The target is an HTH lysR-type domain-containing protein from Pseudomonadota.

Target sequence: MDTKWLEDFVSLAETRSFSRSAQLRHITQSAFSRRIQSLEAWAGTDLINRSSYPTTLTPAGEVLHAKALELLQSLQSIKSEMKDEHDPKSDNHPA

Starting nanobody, numbered sequentially along the chain: QVQLVESGGGLVQPGRSLRLSCAASGYLLDLLTRAWYRQAPGKQRELVASITADGIADYADSVKGRFTISRDNGKNTVYLQMNSLKPEDTAVYYCNVLNYNYWGQGTQVTVSS

All structures here are computed, so every effect on binding is a prediction and not a measurement.

## Variant 1: I56W

I56, in the binder's CDR2, only grazes the target's R20, and this variant replaces it with tryptophan. The substitution is predicted to be harmless, with no real gain either. W56 makes no consistent contact with the target, so its extra bulk probably goes unused. The starting design remains the running best.

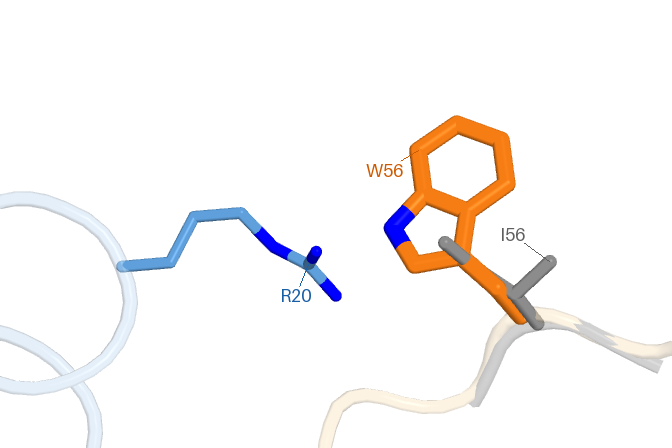
I56W beside the target's R20, with the old side chain in gray, the new one in orange and target residues in blue. Only one of the repeated predictions is pictured each time, with dashes for its possible hydrogen bonds; the discussion ignores those that don't recur across predictions.

## Variant 2: Y100N

The binder's Y100, in CDR3, hydrogen-bonds to the target's H65 and rests against L69. Asparagine in its place is expected to hurt badly, and is not kept. The modeled complex has no reliable arrangement, so new contacts cannot be read from it. Asparagine can form hydrogen bonds, but probably lacks the reach and ring surface to engage both target residues.

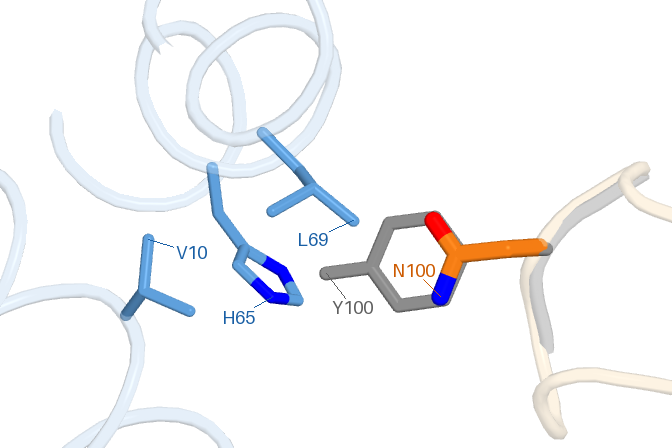
Y100N laid onto the earlier design's pose, with the target's V10, H65 and L69.

## Variant 3: G26M

Methionine replaces G26, a CDR1 residue in faint contact with the target's Q73. The change is predicted to be harmful and is dropped. M26 lies against the target's L69, L72 and Q73, but the neighboring binder residue Y27 loses its backbone hydrogen bond to Q73. Glycine may allow a loop shape that is worth more than the added packing.

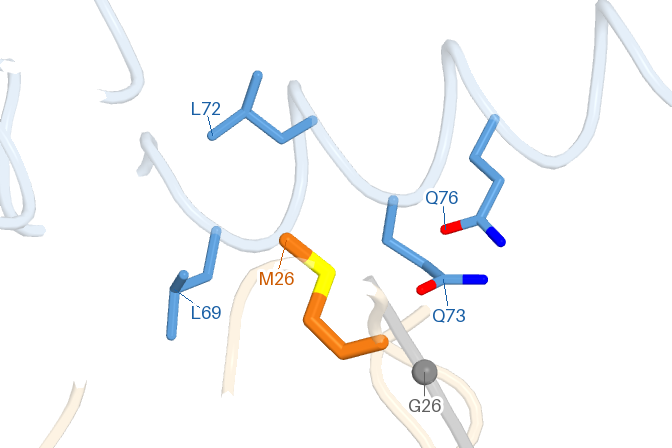
G26M with the target's L69, L72, Q73 and Q76.

## Variant 4: L28H

L28, in CDR1, sits against the target's E7, L69 and L72, and here it becomes histidine. This is expected to hurt severely, so leucine stays. The variant cannot be placed on the target with confidence. A polar ring is plausibly a poor partner for the two target leucines.

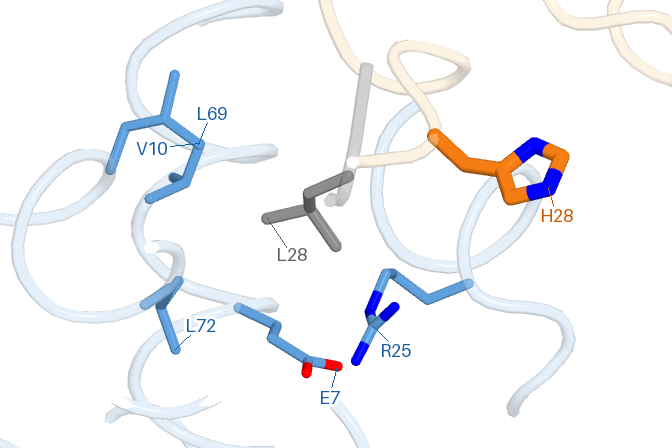
L28H laid onto the earlier design's pose, with the target's E7, V10, R25, L69 and L72.

## Variant 5: L32F

The binder's L32, also in CDR1, contacts the target's L69. Changing it to phenylalanine is expected to help, and this variant becomes the running best.

F32 keeps L69 and also reaches the target's V10 and L72, suggesting that the larger ring fills a hydrophobic patch that leucine only partly covers. Nearby contacts shift too. The binder's V2 and L29 now meet L69, and its L31 meets E7, while its Y27 loses both packing and a hydrogen bond with E7, and its L28 leaves L69.

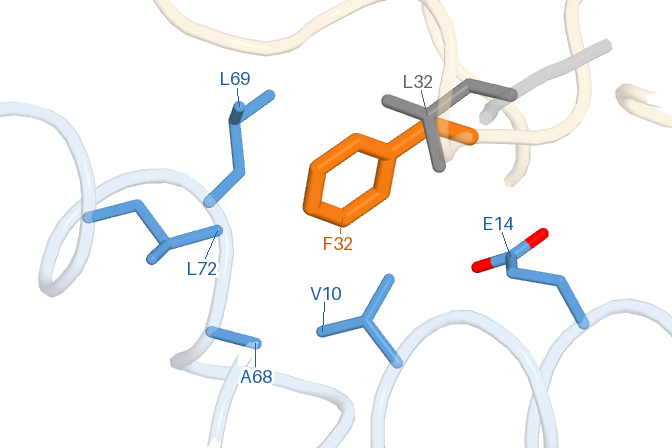
L32F with the target's V10, E14, A68, L69 and L72.

## Variant 6: T33L

T33, in CDR1, hydrogen-bonds to the target's E14 through both its backbone and its side chain. Leucine here is predicted to be very harmful and is not carried forward.

The backbone bond survives, but leucine has no polar group to offer the carboxylate, which is the likely cost. Elsewhere, the backbone bond to the target's Q73 passes from the binder's Y27 to its V2, and the binder's L28 loses touch with E7.

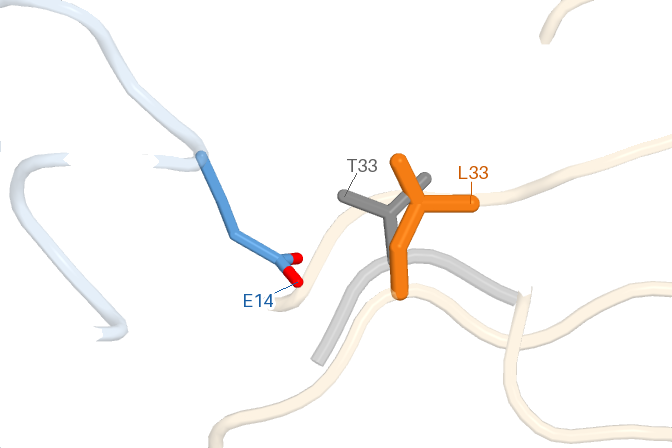
T33L with the target's E14.

## Variant 7: D54Y

In CDR2, D54 forms a salt bridge with the target's R20 and leans on L24. Tyrosine at this position is expected to hurt, and the running best keeps aspartate. Y54 spreads over the target's T15, R20 and L24, but carries no charge. The broader contact apparently does not repay the lost salt bridge.

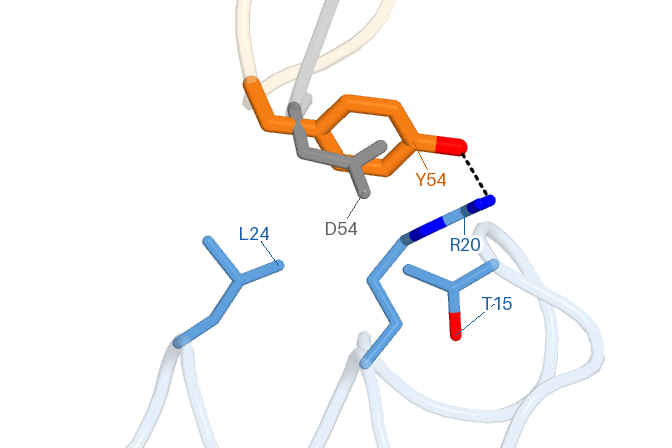
D54Y with the target's T15, R20 and L24.

## Variant 8: Y27L

The binder's Y27, in CDR1, lies along the target's L72 and Q76, with a backbone hydrogen bond to Q73. Replacing it with leucine is predicted to be strongly harmful, so tyrosine stays.

L27 contacts the target's L69, L72 and Q73, but the Q76 contact and the backbone bond are gone, and the binder's L28 comes away from E7. The long, flat tyrosine may hold the loop in position along this target helix.

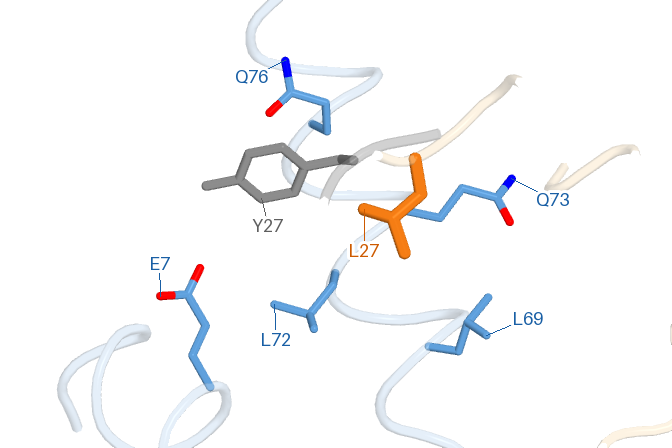
Y27L with the target's E7, L69, L72, Q73 and Q76.

## Variant 9: Y102W

Y102, in CDR3, touches the target's L69, and this variant enlarges it to tryptophan. The predicted effect is neutral, and the running best is unchanged. W102 meets the same L69, so either ring seems adequate. The binder's L31 gains contact with the target's V10 and its D54 packs against R20, while its L29 slips off L69.

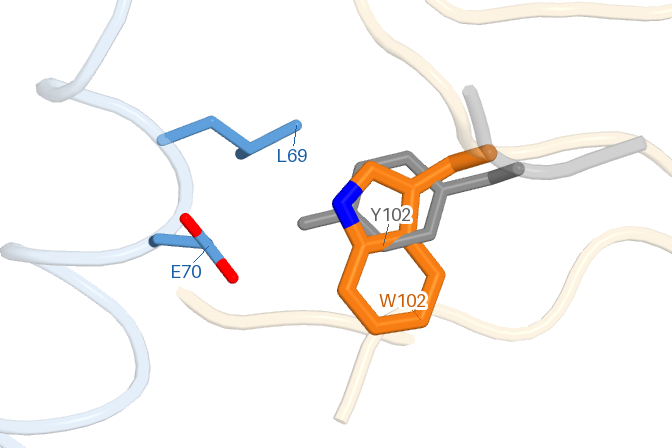
Y102W with the target's L69 and E70.

## Variant 10: Y100L

In the running best, Y100 hydrogen-bonds to the backbone of the target's H65 and covers L69. Leucine in this CDR3 position is expected to hurt a great deal, and is discarded.

L100 contacts only the target's A66, and the binder's V97 also loses L69. Further off, the binder's Y27 shifts onto L69 and Q73, its backbone bond to Q73 passes to V2, and L28 leaves the target's E7. Taken with Y100N, this suggests that the site needs tyrosine's combination of a ring and a far-reaching hydroxyl.

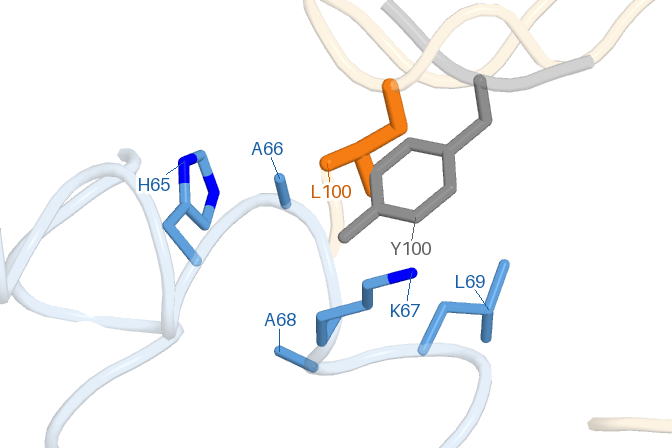
Y100L with the target's H65, A66, K67, A68 and L69.

## Variant 11: Y27I

Isoleucine now replaces Y27, the CDR1 residue that contacts the target's L72 and Q76 and bonds to Q73 through its backbone. The prediction is that this is very harmful, and it is not kept.

I27 touches L72 and Q73, but the losses match those with leucine: the Q76 contact, the backbone bond, and the contact between the binder's L28 and the target's E7. A shorter aliphatic side chain seems unable to stand in for the ring.

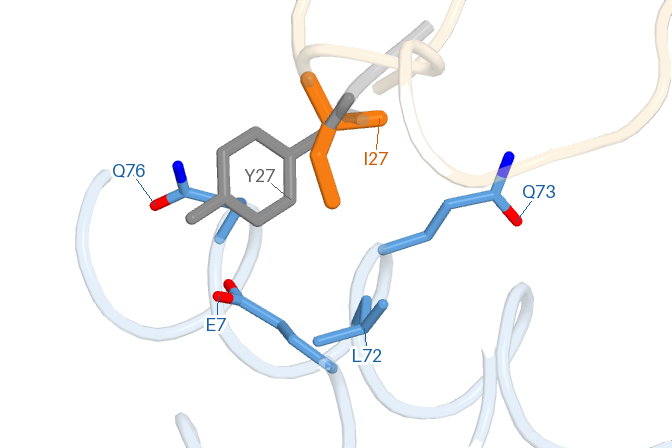
Y27I with the target's E7, L72, Q73 and Q76.

## Variant 12: L31I

The binder's L31, in CDR1, rests on the target's E7, and is exchanged for its isomer isoleucine. This is expected to hurt, so leucine remains. I31 keeps E7 and adds the target's V10, so the contacts do not explain the result. Branching next to the backbone may suit this loop less well.

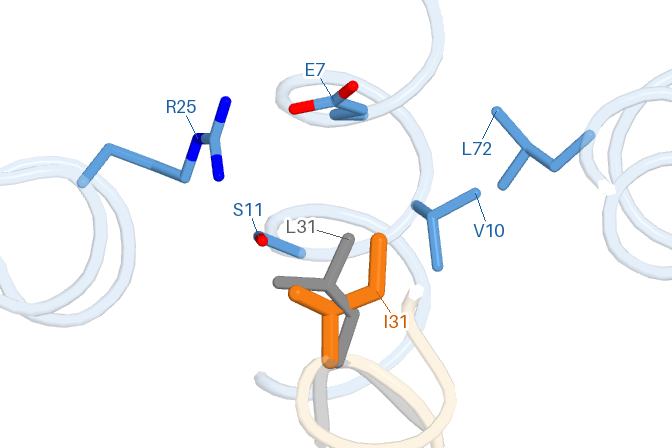
L31I with the target's E7, V10, S11, R25 and L72.

## Variant 13: G26S

G26, which just brushes the target's Q73 from CDR1, becomes serine. The substitution is predicted to be harmful, and glycine is retained.

S26 hydrogen-bonds to the target's Q76, which the binder's L28 now touches too. However, the binder's Y27 loses L72 and its backbone bond to Q73, and L28 loses E7. Methionine at position 26 costs the same backbone bond, supporting the idea that a side chain here, small or large, disturbs the loop.

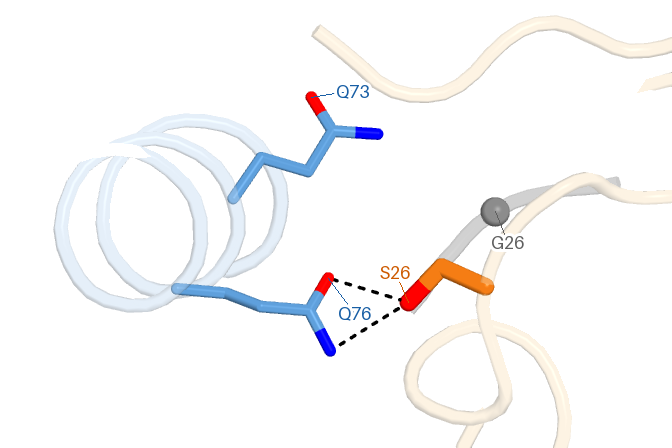
G26S with the target's Q73 and Q76.

## Variant 14: L31Q

This variant puts glutamine in place of L31, the CDR1 leucine against the target's E7. It is expected to hurt substantially and is dropped. Q31 gives up that packing and comes only loosely near the target's E14 and R25, without forming a hydrogen bond. Since isoleucine is also unfavorable, though less so, both nonpolar character and leucine's shape probably matter.

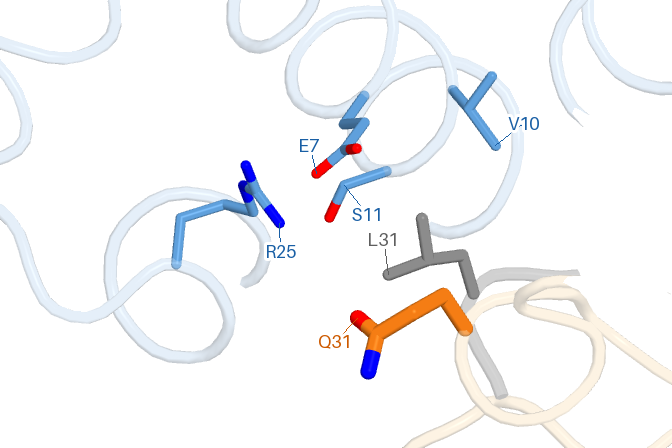
L31Q with the target's E7, V10, S11 and R25.

## Variant 15: I56F

The binder's I56, in CDR2, still makes only marginal contact with the target's R20. Phenylalanine here is predicted to be helpful, and joins L32F in the running best.

F56 settles against R20, and an aromatic face is a good partner for arginine's long side chain and flat guanidinium group. Tryptophan, tried in the starting design, makes no lasting contact here, so the gain probably depends on how the ring fits and not on aromaticity alone.

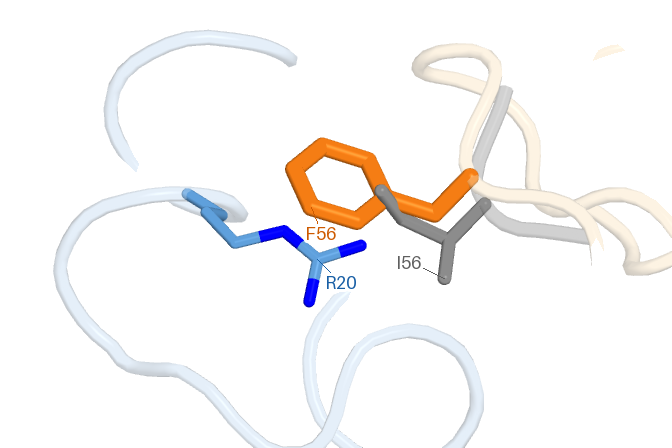
I56F with the target's R20.

## Variant 16: T33R

Arginine replaces T33, the CDR1 residue whose backbone and hydroxyl both bond to the target's E14. The change is expected to help, and is added to the running best.

R33 keeps the backbone bond, lies along E14 and forms a salt bridge with it. This pairing likely outweighs any repulsion from the target's nearby R16, and fits the poor result with leucine, which cannot bond to the carboxylate through its side chain. The binder's Y100 also gains a further hydrogen bond to the target's H65 and contact with A66, while its L29 loses L69.

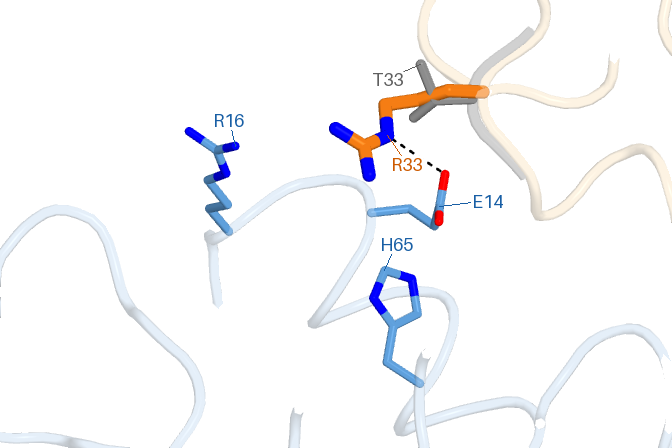
T33R with the target's E14, R16 and H65.

## Variant 17: L29R

L29, in CDR1, now makes only glancing contact with the target's L69. Arginine at this position is predicted to be severely harmful, and is not adopted. No dependable model of the complex emerges, and so slight an original contact does not explain the result. Leucine may support the loop's shape, or a charge may be poorly tolerated beside the hydrophobic patch.

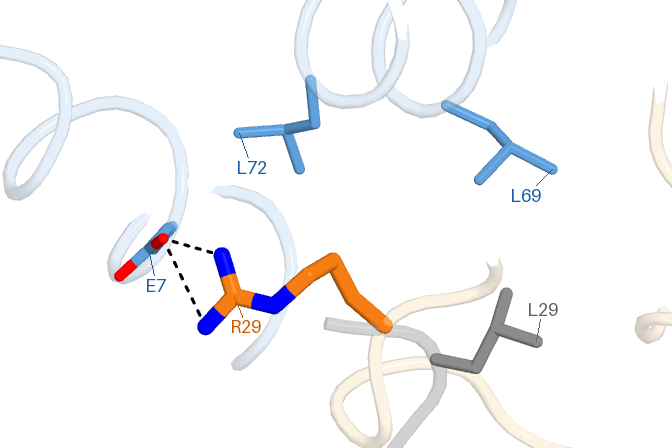
L29R laid onto the earlier design's pose, with the target's E7, L69 and L72.

## The overall best design

The best design is variant 16, which carries L32F+T33R+I56F. It is predicted to bind far better than the starting nanobody, and its interface is modeled with confidence.

Final sequence: QVQLVESGGGLVQPGRSLRLSCAASGYLLDLFRRAWYRQAPGKQRELVASITADGFADYADSVKGRFTISRDNGKNTVYLQMNSLKPEDTAVYYCNVLNYNYWGQGTQVTVSS

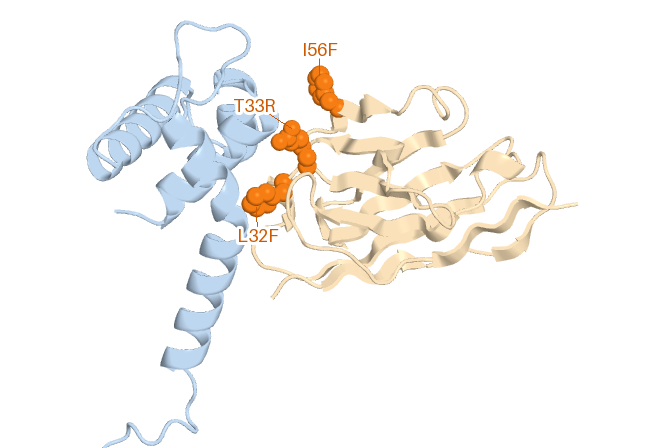
The whole final complex, with the target in pale blue, the binder in pale orange and the side chains that differ from the start as orange spheres.

## What this target wants from a binder

The predictions favor nonpolar and aromatic cover for the target's V10, L69 and L72. Phenylalanine at binder position 32 spans this patch, flanked by leucines at 28 and 31 that also reach the target's E7. The binder's V2, V97, Y100 and Y102 surround L69, and tryptophan does about as well as tyrosine at 102.

Around the patch, they favor tyrosine at binder position 100 for hydrogen bonding to the target's H65, and tyrosine at 27, after glycine at 26, to lie along L72 and Q76 and preserve the backbone bond to Q73. The target's E14 and R20 are best met with opposite charges: arginine at binder position 33 for E14, and aspartate at 54 for R20, with phenylalanine at 56 alongside.

The predictions disfavor adding a side chain at binder position 26, replacing tyrosine 27 or 100 with smaller residues, putting polar or charged residues at 28, 29 or 31, and using isoleucine at 31. They also disfavor trading the polar interactions at 33 or 54 for bulk. Extra contacts tend not to pay when they cost an existing hydrogen bond or salt bridge.